Designing an antibody Fv against the enniatin synthetase carrier domain

The target is the carrier domain of enniatin synthetase from Fusarium oxysporum: APRTEVEKMLCEEFAAGLGVPVGITDNFFDLGGHSLMATKLAVRIGRRLDTAITVKDIFDYPVLFQLAKKLESSH

The starting Fv, with each chain numbered sequentially: VH: QVQLVQSGAEVKKPGASVKVSCKAFGYTFELGSIHWVRQAPGQGLEWVGWILPYNGVTRYAQKFQGRVTMTRDTSISTAYMELSRLRSDDTAVYYCARYEFTPEKTEISWGQGTMVTVSS VL: DIQMTQSPSSVSASVGDRVTIACQASQYIDDYLNWYQQRPGKAPQLLIYAADSLKSGVPSRFSGSGSGTDFTLTINSLQPEDFATYYCQQLYSSRFTFGGGTKLEIK

Predicted complex (target, then binder):
């Protein structure tokens, strides 16, 4: 279960984009993610966090808690 | 500008395998994906699968699961598609295409196509 | 896999005509749809992405519309160079399926 604001936001955004429930241990590609979806998610998450997030971040950290940790450490 | 150059035409017997290459020039292996699309003579386009060169993740059309393998060699900016246990209805032109998505637009660059003929 | 059904499979029309091609998805795909033109002997070329966004350099007589499951490609004032086959492709699922194609013949 998500325990930080970033983790909660990522689970929400990824669930909306993928059309399925998403937990912090889920892998973006295993849930049906692909590069177009990653591009759209990076834009949405970047606006919501007011930060620079890239498609590379999603590709490097496709497991949500790892992506959250990357984004939290960048703040 | 991205340019994709594919390997030459192949003639194969049923039961064999074929491996087609797709070399990228220009902006090599950006965060796009390399797709393989085939077209049998006189027929429509059929999506075979994609590979993401950045990390090697693949997805294949259901009908090709177990017969197709997509790989890449980032050191030479080349993607590969290998199709095994060939049959006559695999005769087609096989295209590679680079799909690149940005928030503003979609860009697609096509290779010239590789004719694969499977005959007895 | 999401199935994409195009109609009609072929159409014959005159220069100057308005032609409409339909594409229907077997399930919801939002606006994740591309339209392609393929001239004989050539690789396909992107015309429209995101259902209604015209690719740079494509003539404005081409337009796309729709979302969800029902999509159309419209060619206003048909030109001789528009003789080709047209395909839709969904990009919603990770398996990017094409429609069966629509062959446009000029009378």
């Amino acid at each position: 279960a998500p325990r930080t604001e970033v983790e909660k936001m990522l689970c929400e955004e990824f669930a909306a984009g993928l059309g399925v429930p998403v937990g912090i241990t889920d892998n973006f590609f295993d849930l049906g993610g692909h590069s177009l979806m990653a591009t759209k998610l990076a834009v949405r998450i970047g606006r919501r966090l007011d930060t620079a997030i890239t498609v590379k971040d999603i590709f490097d950290y496709p497991v949500l808690f790892q992506l959250a940790k990357k984004l939290e450490s960048s703040h | 500008q991205v340019q994709l150059v594919q390997s030459g035409a192949e003639v194969k017997k049923p039961g064999a395998s074929v491996k087609v290459s797709c070399k990228a020039f220009g902006y090599t292996f950006e965060l796009g994906s390399i797709h393989w699309v085939r077209q049998a003579p006189g027929q429509g386009l059929e999506w075979v699968g994609w590979i993401l060169p950045y990390n090697g993740v693949t997805r294949y059309a259901q009908k090709f699961q177990g017969r197709v393998t997509m790989t890449r060699d980032t050191s030479i900016s080349t993607a590969y598609m290998e199709l095994s246990r060939l049959r006559s209805d695999d005769t087609a032109v096989y295209y590679c295409a680079r799909y690149e998505f940005t928030p503003e637009k979609t860009e697609i660059s096509w290779g010239q196509g590789t004719m694969v003929t499977v005959s007895s | 896999d999401i199935q994409m059904t195009q109609s009609p499979s072929s159409v014959s029309a005159s220069v100057g005509d308005r032609v409409t091609i339909a594409c229907q998805a077997s399930q919801y795909i939002d606006d994740y749809l591309n339209w392609y033109q393929q001239r004989p002997g050539k690789a396909p070329q992107l015309l429209i992405y995101a259902a209604d966004s015209l690719k740079s350099g494509v003539p404005s007589r081409f337009s796309g519309s729709g979302s969800g499951t029902d999509f159309t490609l419209t060619i206003n004032s048909l030109q001789p160079e528009d003789f080709a086959t047209y395909y839709c492709q969904q990009l919603y699922s990770s398996r990017f399926t094409f429609g069966g194609g629509t062959k446009l013949e000029i009378k």

All structures and outcomes here come from comparing predicted interfaces, and none has been measured.

Round 1 puts asparagine in place of heavy Leu52, threonine in place of heavy Asn55 and arginine in place of light Tyr92. Together they are predicted to impair binding. Leu52 rests against target Phe29 and Phe59, whereas both new heavy residues hydrogen-bond to target Asp30, and the arginine bonds to the backbone of target Gly17. The Fv shifts, and heavy Trp50 and Tyr54 lose packing partners. The starting design remains the template, the best so far on which each round builds.

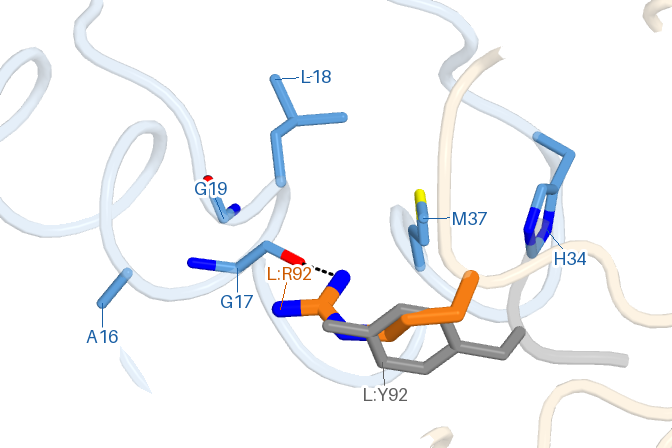
Arginine (new, orange) in place of light Tyr92 (old, gray), with target residues including Gly17 and His34 in blue. The close-ups each come from a single predicted structure, whose polar contacts are dashed; a bond that most other predictions lack is treated as absent in the text.

Round 2 tries asparagine in place of heavy Leu52 with threonine in place of light Ser53. By the model, this variant is far less likely to bind. The asparagine keeps target Phe59 but loses Phe29, and a new hydrogen bond from heavy Ser33 to target Ser35 does not compensate. Neither residue at light 53 steadily touches the target, so lost hydrophobic packing is the likelier cause.

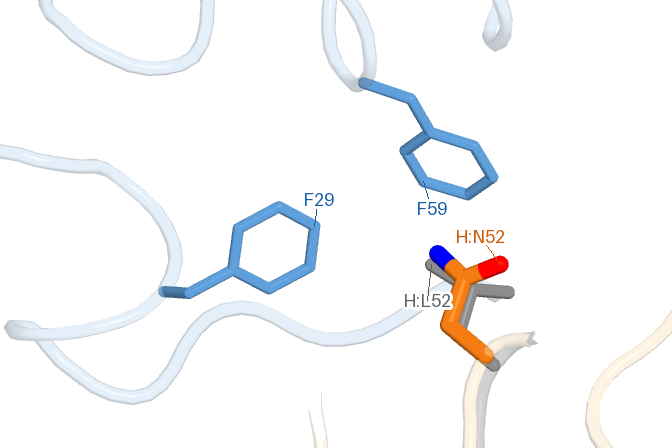
Asparagine in place of heavy Leu52, beside target Phe29 and Phe59.

Round 3 puts isoleucine in place of both heavy Asn55 and heavy Val57. Predicted binding hardly moves. Ile55 settles against target Phe29 and Phe59, which the asparagine only grazes, position 57 stays on Phe29, and heavy Tyr54 gains a hydrogen bond to target Lys56. The contacts don't explain why this brings no benefit, and the template stands.

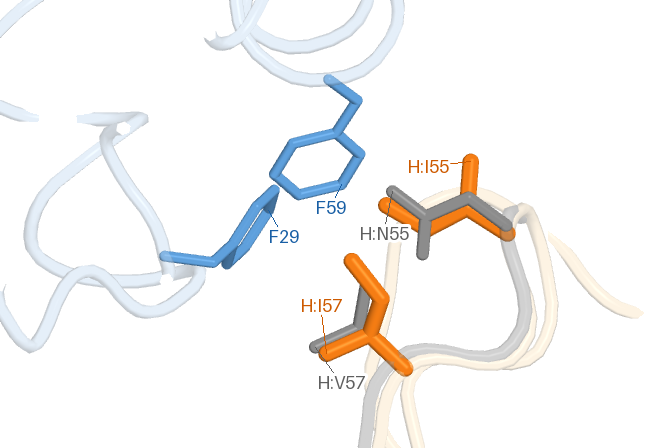
Isoleucines in place of heavy Asn55 and Val57, with target Phe29 and Phe59.

Round 4 has leucine in place of light Tyr32 and tyrosine in place of light Ser93, a pair predicted to impair binding. Tyr32 spans target Leu36 and Lys40, while the smaller leucine reaches only Leu36. Position 93 just brushes target His34 either way, which points to reduced coverage at 32.

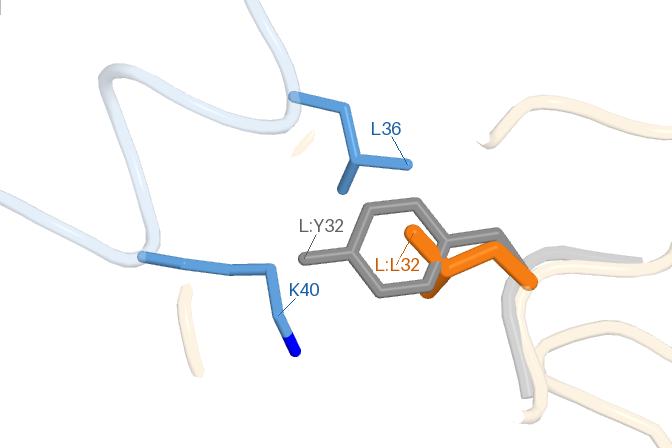
Leucine in place of light Tyr32, near target Leu36 and Lys40.

Round 5 makes one change, threonine in place of light Phe96. The model rates it much less likely to bind. The phenyl ring lies against target His34, and threonine makes no lasting contact. The Fv also moves and light Leu91 comes off target Leu36, suggesting that the ring helps seat the surrounding loop.

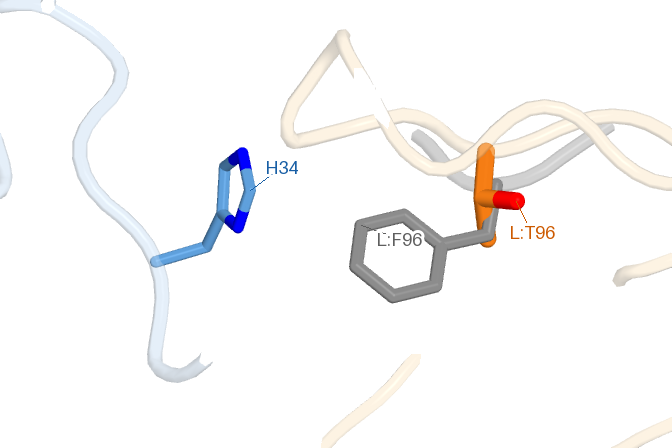
Threonine in place of light Phe96, with target His34.

Round 6 combines tryptophan in place of heavy Val57 with leucine in place of heavy Phe101. This is predicted to impair binding severely. In the template, Val57 touches target Phe29, and Phe101 covers target Ser35, Leu36 and Thr39. The variant cannot be placed reliably, so crowding at 57 and lost ring packing at 101 are only guesses.

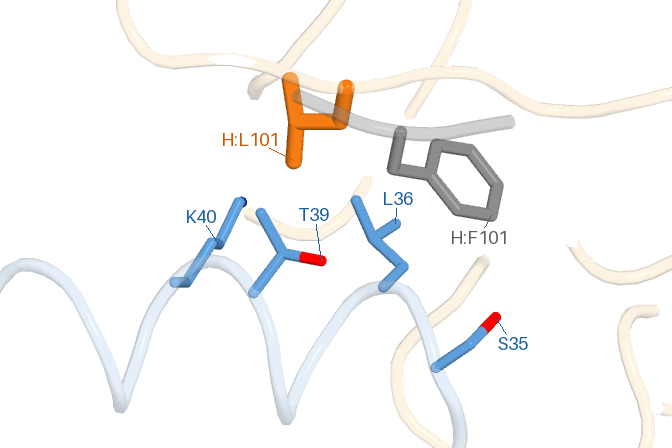
Leucine in place of heavy Phe101, with target Ser35, Leu36 and Thr39.

Round 7 tests arginine in place of light Tyr92 alone, and it is predicted to improve binding. The backbone hydrogen bond to target His34 survives, and the long side chain adds one to the backbone of target Gly17, plausibly the source of the gain. Round 1's loss therefore probably comes from its heavy changes. This variant becomes the template.

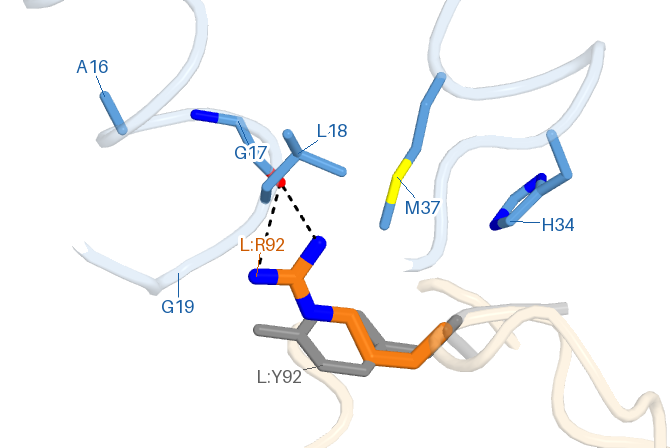
Arginine in place of light Tyr92, near target Gly17, His34 and Met37.

Round 8 puts methionine in place of heavy Leu52 and tryptophan in place of light Tyr32. The result is less likely to bind, by the model, and is dropped. Both positions keep their partners, while methionine adds target His34 and Ser35 and tryptophan adds target His34 and Met37. These contacts don't account for the loss, though ordering a flexible methionine may carry a cost.

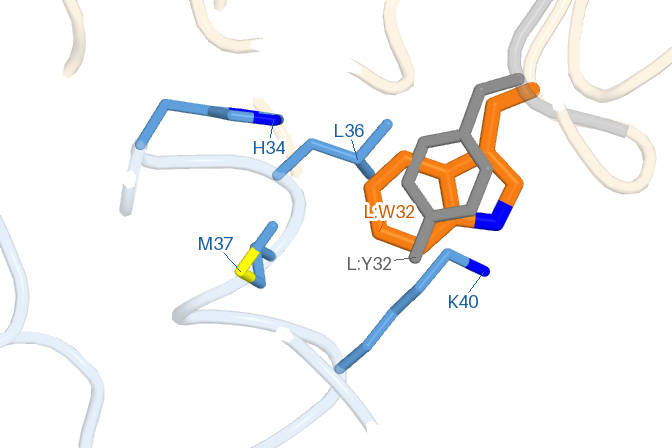
Tryptophan in place of light Tyr32, with target His34, Leu36, Met37 and Lys40.

Round 9 brings leucine in place of heavy Asn55, tryptophan in place of light Asp31 and serine in place of light Arg92. Binding becomes far less likely, according to the model. The changes remove Asp31's salt bridge to target Lys40 and the side chain that reaches target Gly17. With no trustworthy structure for the variant, the blame cannot be divided.

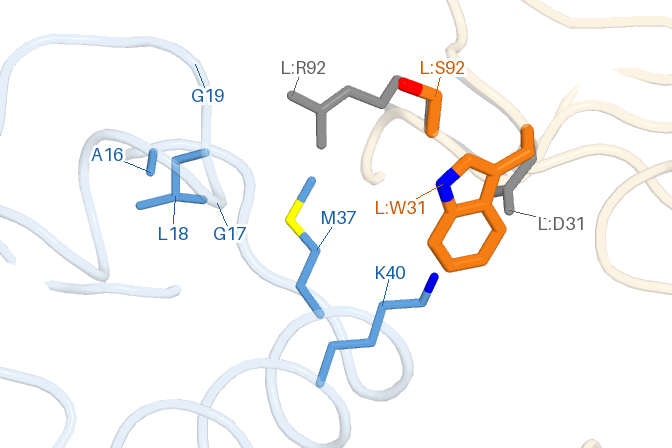
Serine in place of light Arg92 and tryptophan in place of light Asp31, laid onto the template's pose near target Gly17 and Lys40.

Round 10 uses lysine in place of heavy Leu31 and tyrosine in place of light Phe96, which is predicted to impair binding. Tyrosine stays against target His34 and adds a hydrogen bond to it, but lysine gives up leucine's contact with target Lys56. Repulsion between like charges is a reasonable suspect, although the tyrosine may also contribute.

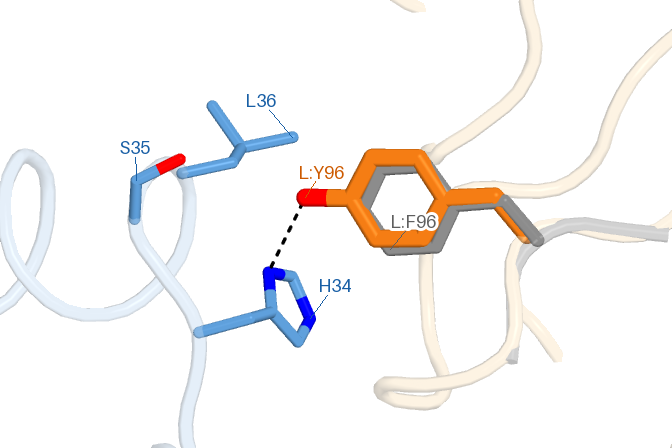
Tyrosine in place of light Phe96, beside target His34, Ser35 and Leu36.

Round 11 pairs aspartate in place of heavy Ser33 with isoleucine in place of heavy Asn55. By the model, this design is more likely to bind. Aspartate turns a glancing contact with target Ser35 into a hydrogen bond, and isoleucine sits more fully on target Phe29, though heavy Phe101 loses a backbone hydrogen bond to target Thr39. Round 3's flat result with Ile55 hints that aspartate matters more, without isolating it. Both changes enter the template.

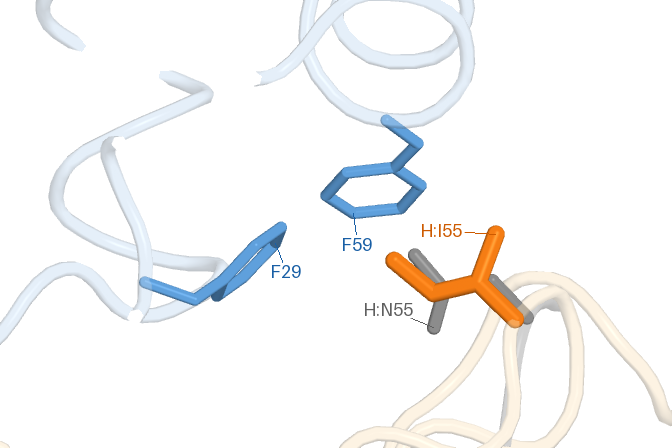
Isoleucine in place of heavy Asn55, with target Phe29 and Phe59.

Round 12, glutamine in place of light Lys55, leaves predicted binding about level. Neither side chain holds a contact with the target, and the template keeps its lysine.

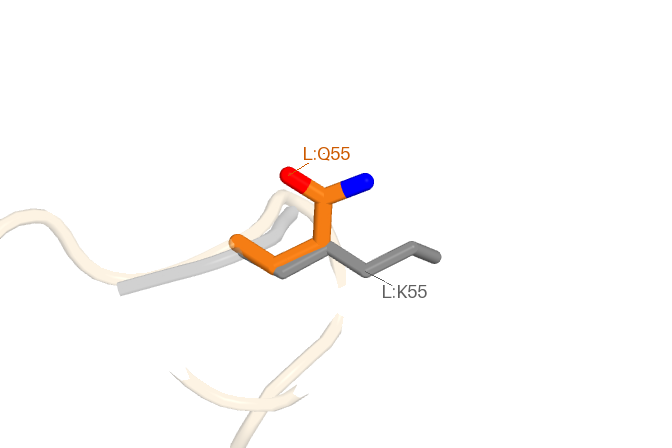
Glutamine in place of light Lys55, with no target residue close enough to draw.

Round 13 puts isoleucine in place of heavy Leu52, tryptophan in place of light Tyr32 and threonine in place of light Ser53. The set is predicted to improve binding and is carried forward. Isoleucine retains target Phe29 and Phe59, threonine makes no steady contact, and tryptophan extends coverage from target Leu36 and Lys40 to His34 and Met37. The broader ring may help, but it makes those same contacts in round 8, so any benefit seems to depend on context, perhaps on heavy 52.

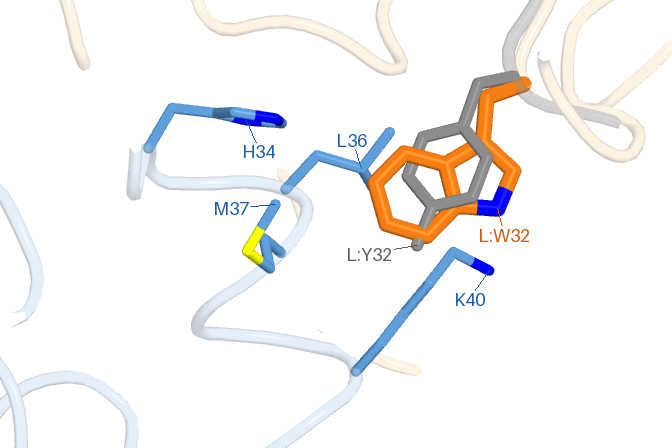
Tryptophan in place of light Tyr32, among target His34, Leu36, Met37 and Lys40.

Round 14 tries asparagine in place of heavy Ile52 and tyrosine in place of light Trp32. The model finds this less likely to bind. Asparagine loses target Phe29 and only skims Ser35 and Phe59, while tyrosine gives up target His34 and Met37. Either loss of packing could be responsible.

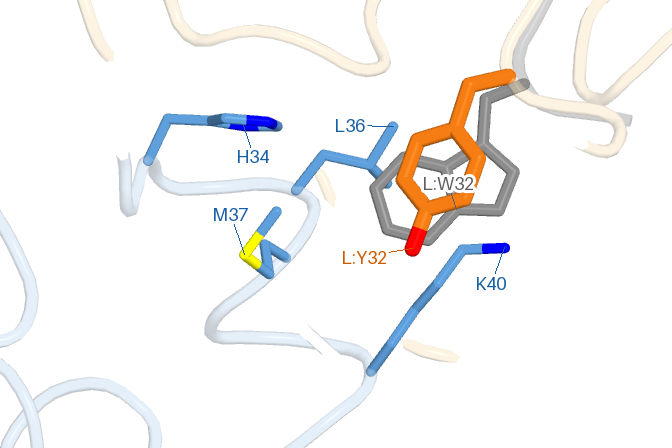
Tyrosine in place of light Trp32, with target His34, Leu36, Met37 and Lys40.

Round 15 has asparagine in place of light Ser94, with no clear effect on predicted binding. It keeps the contact with target His34 and adds target Gly32, apparently to little advantage, so serine stays.

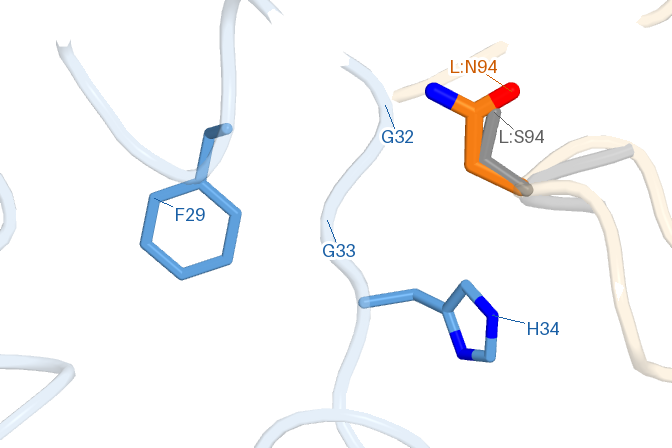
Asparagine in place of light Ser94, near target Gly32 and His34.

The best design is the template from round 13, carrying heavy Asp33, Ile52 and Ile55 and light Trp32, Thr53 and Arg92. Its interface is confidently predicted, and by the model it is far more likely to bind than the start.

Its sequence: VH: QVQLVQSGAEVKKPGASVKVSCKAFGYTFELGDIHWVRQAPGQGLEWVGWIIPYIGVTRYAQKFQGRVTMTRDTSISTAYMELSRLRSDDTAVYYCARYEFTPEKTEISWGQGTMVTVSS VL: DIQMTQSPSSVSASVGDRVTIACQASQYIDDWLNWYQQRPGKAPQLLIYAADTLKSGVPSRFSGSGSGTDFTLTINSLQPEDFATYYCQQLRSSRFTFGGGTKLEIK

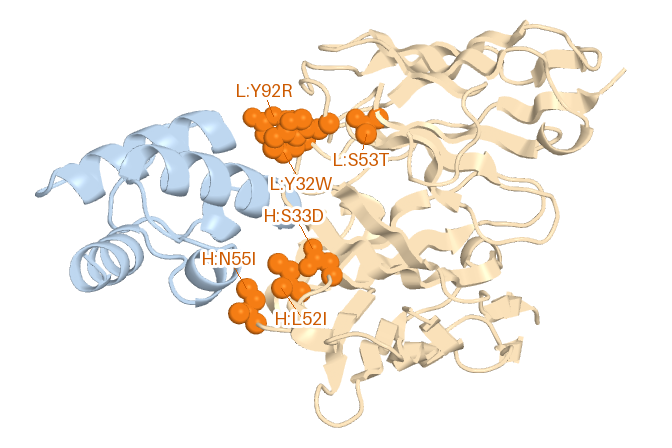
The final complex, with the target pale blue, the Fv pale orange and side chains that differ from the start as orange spheres.

Against this target, the predictions favor hydrophobic cover for Phe29 and Phe59, supplied by heavy Ile52, Ile55 and Val57. Around that patch, they favor hydrogen bonds from heavy Asp33 to target Ser35, heavy Tyr54 to target Lys56 and Asp60, and heavy Arg59 to the target's Phe29 backbone. The target stretch from His34 to Lys40 suits aromatic rings at heavy 50 and 101 and light 32 and 96, with arginine at light 92 reaching the target backbone nearby.

The clearest thing to avoid is trading the ring at light 96 for a small polar side chain. On evidence from combined changes, the predictions also disfavor asparagine at heavy 52, a smaller residue at light 32, a positive charge facing target Lys56, and losing the acidic partner of target Lys40.